Designing a minibinder against Takifugu eIF4G1

The target was eukaryotic translation initiation factor 4 gamma 1 from Takifugu, possibly a single domain of it.

Target sequence: MIRCVPGLYSGVKRVFVLSGGVYSLRTTELLQRVSLLKRYIEDDQKQLVVLNVVQQLVVHMDQPDGLLRMFFDVLLDEEVIQDETFFKWRSSTVAVTSVSNFFTWLQEANRPIK

Starting binder sequence: SPPPSREEIRALFRRALESGRNEDIEAYVDALSRRLAARGASEEERLAVVVPLIIALSAGPGAIPDLVDGSPEEIVRRVREALR

Backbone model:
């Protein structure tokens, strides 16, 4: 029987490829997971929970450079999380420097619709 | 109607790890989520377990901690600690 405390961390490393000291996502593997994510995340309350979960995931991994930003980029681009929910999350949490440029871009490029 | 057994969830987990296919991962996380719900887990607690698994389930020998037994709070804690 094999038990390994870093089992989930090893799984995250397989989805994320370290290149030049920066993590990047394996698009093929993540796209396979998007439909599963969308099944569990259909309203803004669940979307907020997921953003908190993803932040805690990154914190527990000792905040690898760029990882939280990459999660946010994927969640937005794949339409798993709506931009209104990102802004709601931002307003309800302590500022997170690693994603400040994400929010600057989101606010400038495509203003939220009420 | 009855929640999935411990052995059923463990078999689904092994299959999901070996194949890495969405269908097998879905079967595992659905069964685990149903068991957590039967044991009183809130929707937030279930998502705190299921979302990291969907994102990060390893197909290799890196074992994920036993998520079948324990209170919902204990299982959430085990997932968080497995990430360190």
């Amino acid at each position: 029987m094999i038990r390994c405390v870093p089992g989930l961390y090893s799984g995250v490393k397989r989805v994320f490829v370290l290149s030049g000291g920066v993590y990047s996502l394996r698009t093929t593997e993540l796209l396979q997971r998007v439909s599963l994510l969308k099944r569990y995340i259909e309203d803004d309350q669940k979307q907020l929970v997921v953003l908190n979960v993803v932040q805690q995931l990154v914190v527990h991994m000792d905040q690898p450079d760029g990882l939280l930003r990459m999660f946010f980029d994927v969640l937005l681009d794949e339409e798993v999380i709506q931009d209104e929910t990102f802004f709601k999350w931002r307003s309800s949490t302590v500022a997170v420097t690693s994603v400040s440029n994400f929010f600057t871009w989101l606010q400038e490029a495509n203003r939220p619709i009420k | 109607s009855p929640p999935p057994s411990r052995e059923e969830i463990r078999a689904l987990f092994r299959r999901a790890l070996e194949s890495g296919r969405n269908e097998d991962i879905e079967a595992y996380v659905d069964a685990l989520s149903r068991r957590l719900a039967a044991r009183g887990a809130s929707e937030e607690e279930r998502l705190a377990v299921v979302v990291p698994l969907i994102i990060a389930l390893s197909a290799g020998p890196g074992a994920i901690p036993d998520l079948v037994d324990g209170s919902p709070e204990e299982i959430v804690r085990r997932v968080r600690e497995a990430l360190r």

All structures were computed, and every effect on binding was judged from those models, not measured.

1. Once Asp66Glu was made, the predicted interaction with the target was about the same as in the starting design. Asp66, in a binder loop, had no steady partner, whereas the longer glutamate reached target Pro6. The pose shifted, and binder Ala56 traded target Val12 for Leu8. The rearrangement brought no net gain, so the starting design remained the parent, the best design so far.

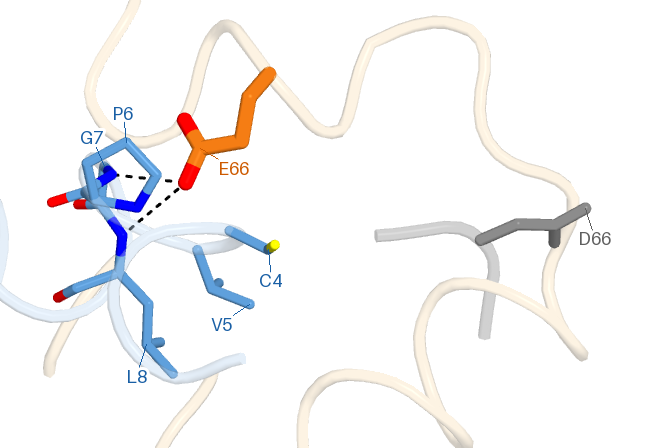
Asp66Glu near target Pro6 and Leu8, with the old binder laid onto the new pose, the old side chain gray, the new one orange and target residues blue. The close-ups each come from a single predicted structure, whose polar contacts are dashed; the discussion ignores those that don't recur across predictions.

2. The Glu26Ala change seemed to do nothing to predicted binding. In binder helix 2, Glu26 had rested against target Leu36 and formed a salt bridge with target Arg39; alanine only grazed them. The bridge may have been dispensable because binder Asp30 also paired with that arginine. The parent was kept.

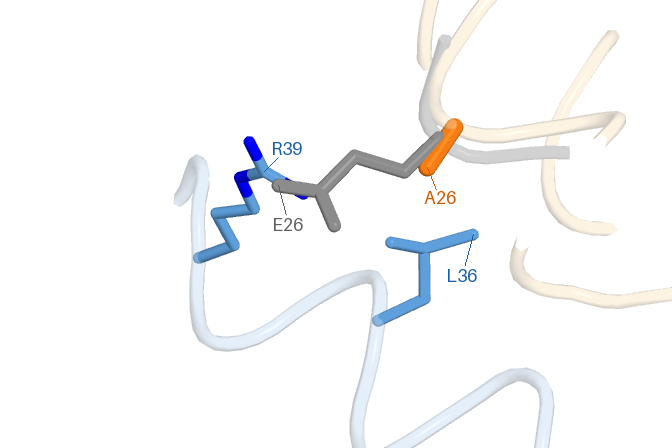
Glu26Ala beside target Leu36 and Arg39.

3. Pro52Leu left the design a far stronger predicted binder. Proline in helix 3 had touched target Val53, and leucine extended the contact to Leu57. As the pose shifted, binder Leu47 gained target Ile41, binder Val51 gained target Leu37, and binder Asp30 replaced Val29 against target Tyr40 while losing its salt bridge. Leucine probably offered both more nonpolar surface and a more regular helix, since proline lacks a backbone amide hydrogen. This mutant became the parent.

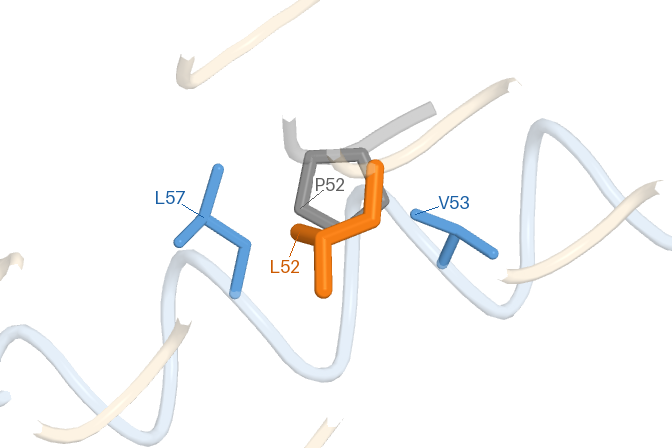
Pro52Leu with target Val53 and Leu57.

4. Once Val29Leu was made, the modelled interaction was strengthened. Valine in helix 2 had only brushed target Tyr40, whereas leucine settled against it, presumably thanks to its longer reach. The pose shifted, binder Asp30 ceased to lean on that tyrosine, and binder Leu83 met target Leu57. The new parent carried Val29Leu/Pro52Leu.

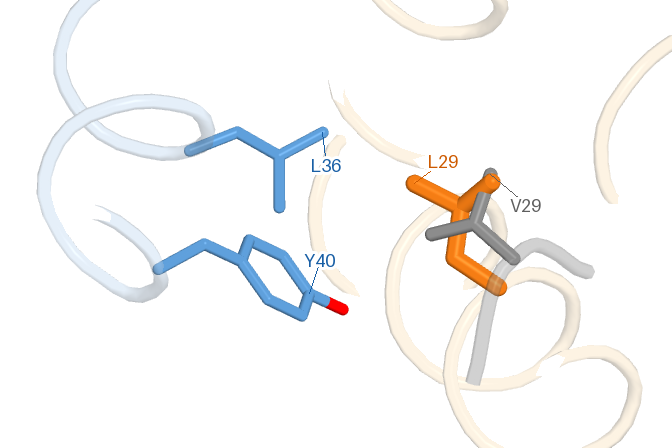
Val29Leu with target Leu36 and Tyr40.

5. The Glu26Ala change, repeated on this parent, seemed to make no difference to predicted binding. Alanine still touched target Arg39 but lost the salt bridge and the contact with target Leu36. Binder Asp30 took over the bridge, again suggesting that either acid could serve. The substitution was not retained.

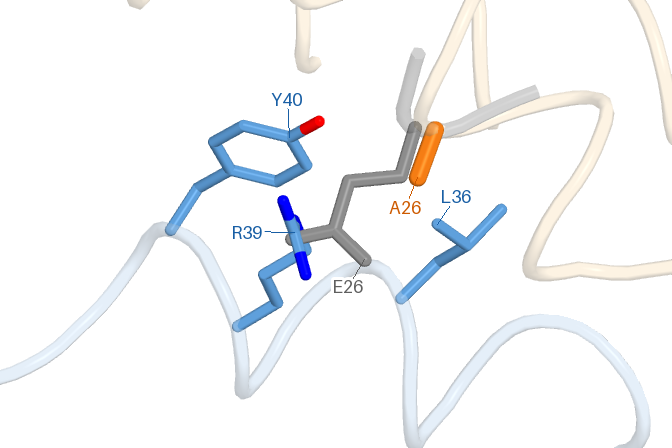
Glu26Ala with target Leu36, Arg39 and Tyr40.

6. Val50Ile left the design an equally good binder in the prediction. Both side chains at this helix 3 position lay against target Tyr40. Isoleucine preserved valine's branched, nonpolar character, and its extra carbon found no new partner. The parent stayed as it was.

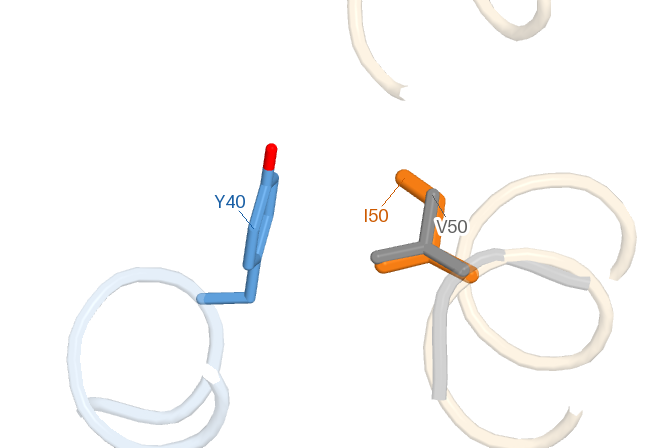
Val50Ile beside target Tyr40.

7. Once Pro61Asp was made, the computed interaction was undermined. The loop proline had only skimmed target Arg14, and aspartate formed no steady contact despite its complementary charge. Contacts explained little here, although the shifted pose suggested that proline's rigidity had helped to shape the loop. Pro61 was kept.

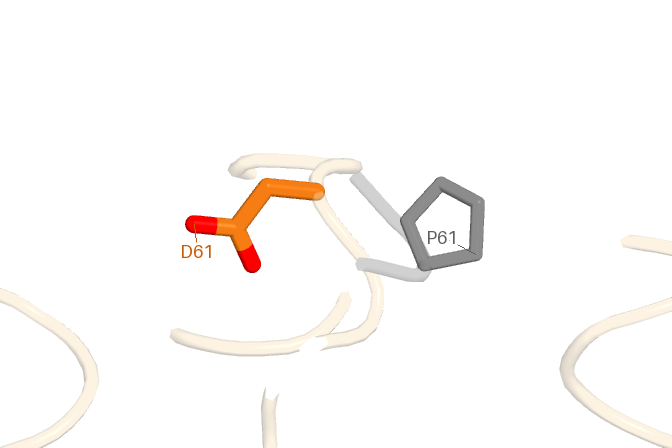
Pro61Asp, with the old binder laid onto the new pose and no target residue close enough to draw.

8. The Asp66Glu change, now made on the Val29Leu/Pro52Leu parent, seemed to hurt predicted binding badly. Neither acid held a steady target contact, so the effect was probably indirect. The pose shifted: binder Ile55 gained target Leu57, but in helix 4 Arg80 lost target Gln56 and His60, and Leu83 lost target Val12. A substitution that had been neutral in one background was thus costly in another, and it was dropped.

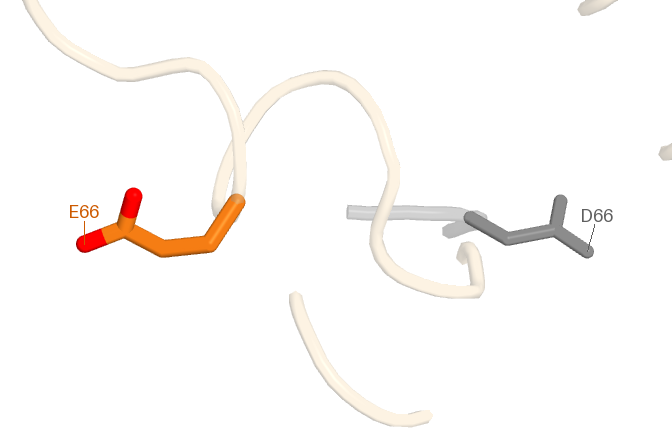
Asp66Glu, with the old binder overlaid on the new pose and no target residue in drawing range.

9. Ile64Leu left predicted binding about as good as the parent's. Neither isomer engaged the target steadily from this loop position. Binder Leu83 slipped off target Val12, as in mutants 5 and 6, so that contact appeared to matter little by itself. The parent was unchanged.

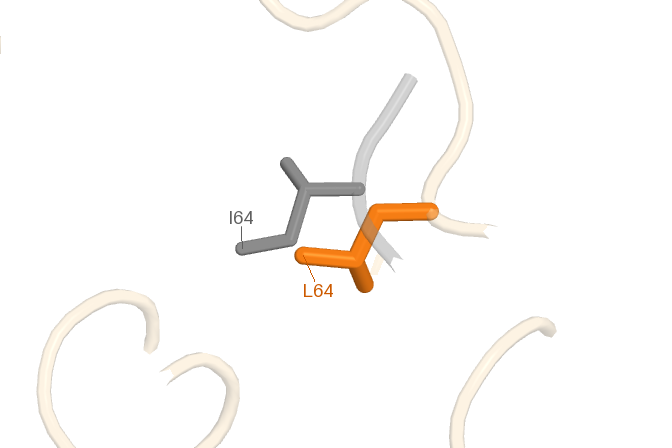
Ile64Leu, with no target residue near enough to show.

10. Once Arg78Glu was made, the predicted interaction was weakened. Arginine in helix 4 had no steady partner, while glutamate lay against target Gly7 and Leu8 and hydrogen-bonded to the backbone of Leu8 and Tyr9. In the shifted pose, binder Leu52 also reached that segment, but binder Arg80 lost target Gln56 and His60. The new contacts may have come at the price of a poorer overall fit. Arg78 was kept.

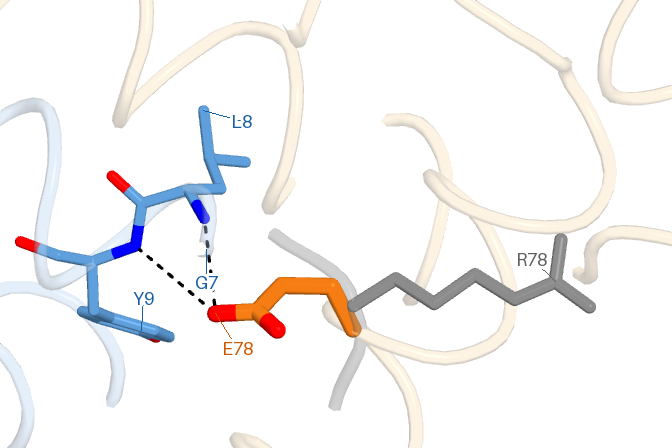
Arg78Glu with target Gly7, Leu8 and Tyr9.

11. The Ile54Ala change seemed to hurt modelled binding. From helix 3, isoleucine had nestled among target Arg33, Leu36, Leu37 and Tyr40, a patch that alanine's methyl group scarcely reached. Binder Leu29 also came away from target Tyr40. The truncation most likely left a gap in the hydrophobic interface, and it was not carried forward.

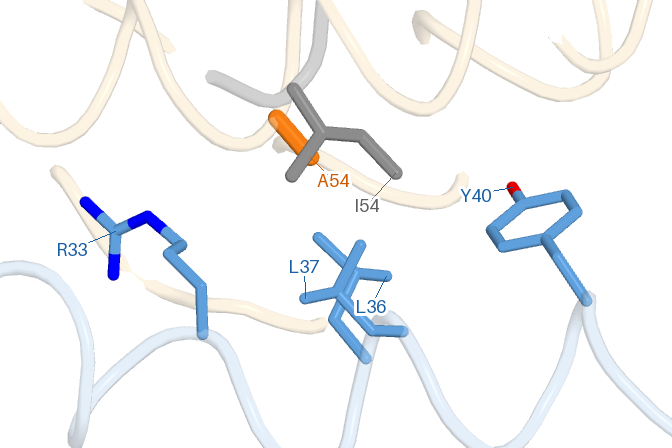
Ile54Ala among target Arg33, Leu36, Leu37 and Tyr40.

12. Arg80Ser left the design about equal to the parent in expected affinity. Serine in helix 4 kept the contact with target His60 but gave up arginine's hydrogen bond to target Gln56. That bond apparently contributed little, as is common where water can compete for polar groups. The parent was retained.

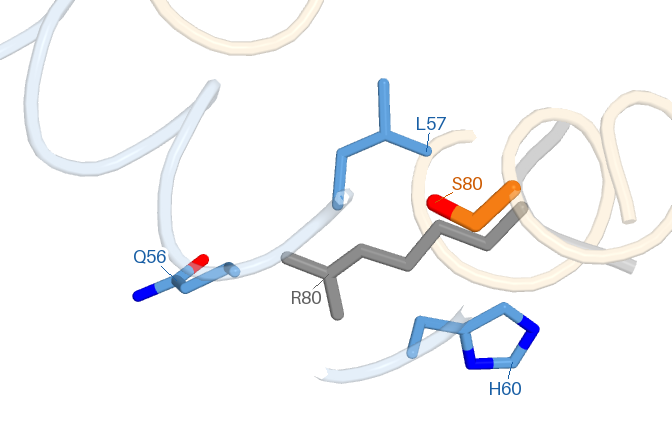
Arg80Ser with target Gln56, Leu57 and His60.

13. Once Val50Ala was made, the computed interaction was severely undermined. Alanine lost valine's contact with target Tyr40, the pose shifted, and binder Arg80 left target His60. Since isoleucine had been tolerated, position 50 seemed to need enough nonpolar bulk to reach the tyrosine. Valine stayed.

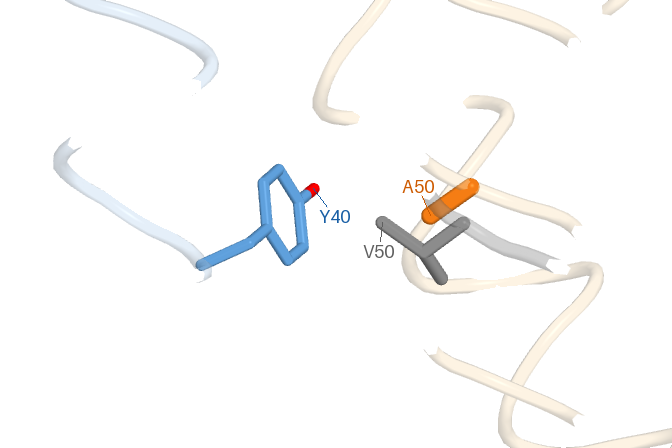
Val50Ala beside target Tyr40.

14. The Ala59Arg change seemed to have no effect on predicted binding. Alanine in helix 3 had sat against target Arg14, whereas arginine made only glancing contact with target Arg26 and Glu29. No salt bridge formed with the glutamate, which may be why the added charge earned nothing. The substitution was set aside.

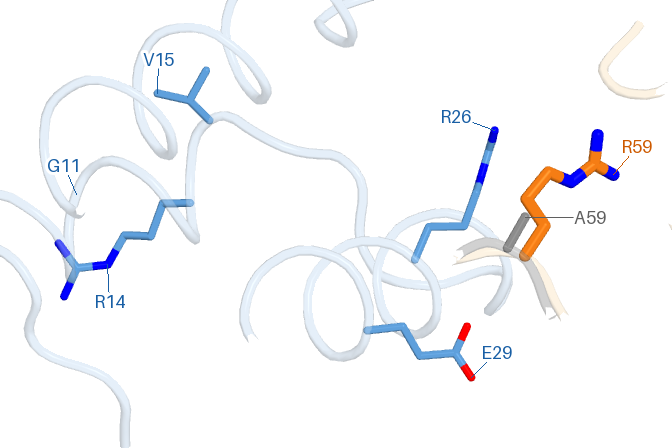
Ala59Arg near target Arg14, Arg26 and Glu29.

15. Ile55Val left the design a weaker predicted binder. Both residues touched target Phe71 from helix 3, but binder Arg84 no longer lay against target His60, and binder Leu83 lost target Val12. The local partner was unchanged, so the cause was uncertain; the smaller valine may have covered the aromatic ring less fully. Ile55 was kept.

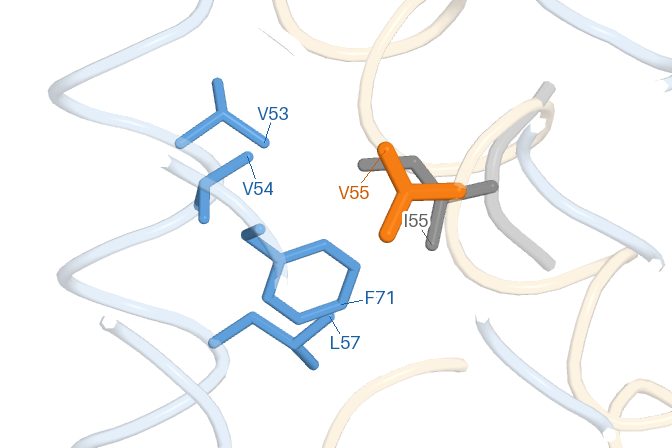
Ile55Val with target Val53, Val54, Leu57 and Phe71.

16. Once Leu52Phe was made, the modelled interaction was weakened. In this parent, leucine rested only on target Val53; phenylalanine added Leu8, Tyr9 and Leu57. Binder Ala63 and Asp66 gained hydrogen bonds to the target backbone at Gly11 and Gly7, respectively, while binder Arg80 lost target Gln56 and His60. As in mutant 10, extra contact with the target's N-terminal segment did not pay, perhaps here because the bulky ring disturbed the fit nearby. Leu52 stayed.

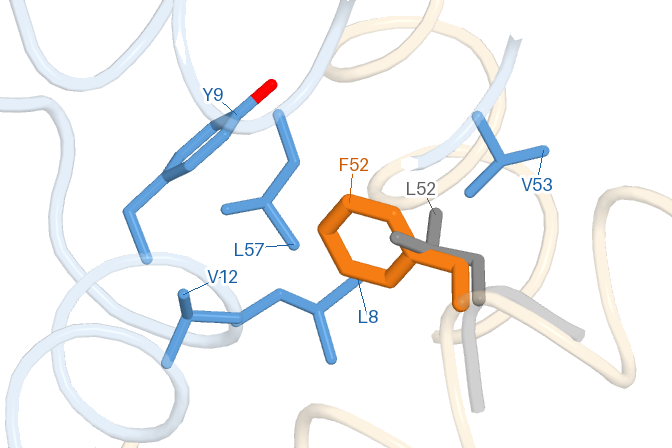
Leu52Phe with target Leu8, Tyr9, Val53 and Leu57.

17. The Leu47Glu change seemed to hurt predicted binding greatly. Leucine in helix 3 had fitted against target Ile41, Lys46 and Val49. Glutamate formed a salt bridge with the lysine but lost the nonpolar partners. The pose shifted, separating binder Glu44 from target Val49 and binder Val51 from target Leu37. The ion pair apparently could not repay the lost hydrophobic packing, and the parent was kept.

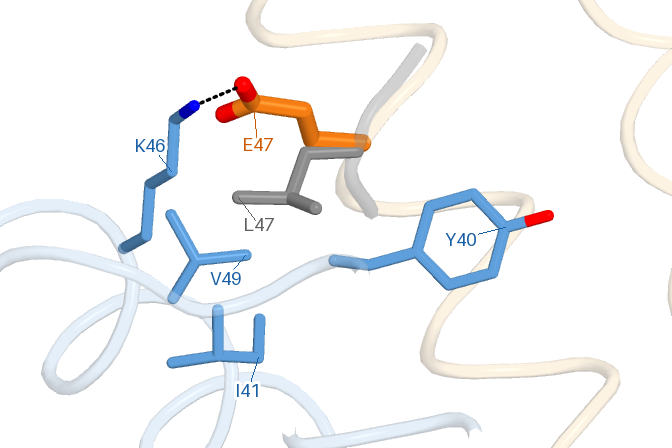
Leu47Glu with target Tyr40, Ile41, Lys46 and Val49.

The best design overall was Val29Leu/Pro52Leu, which had a confidently modelled interface and was predicted to bind far better than the starting design.

Final binder sequence: SPPPSREEIRALFRRALESGRNEDIEAYLDALSRRLAARGASEEERLAVVVLLIIALSAGPGAIPDLVDGSPEEIVRRVREALR

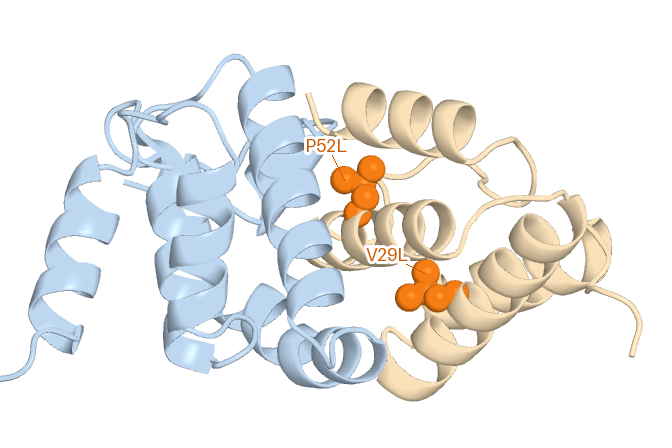
The whole final complex, with the target pale blue, the binder pale orange and the Val29Leu/Pro52Leu side chains as orange spheres.

The predictions favored a binder that laid well-sized aliphatic side chains across the target's helical surface, particularly Leu36, Leu37, Tyr40, Val49, Val53 and Phe71. Binder helix 3 carried most of this interface, with leucine at 47 and 52, valine or isoleucine at 50, and isoleucine at 54 and 55. Helix 2 supported it with leucine at 29 against target Tyr40. The polar contacts tested mattered less: binder Glu26 was replaceable when Asp30 paired with target Arg39, and serine served as well as arginine at binder position 80.

The predictions disfavored shrinking binder positions 50, 54 or 55, placing an acid at 47, and having proline or phenylalanine at 52. They also favored keeping binder Pro61, Asp66 and Arg78, which had little direct contact with the target but whose replacement shifted the pose. Extra contacts with the target's N-terminal segment brought no predicted benefit; the gains came from leucines facing its helices.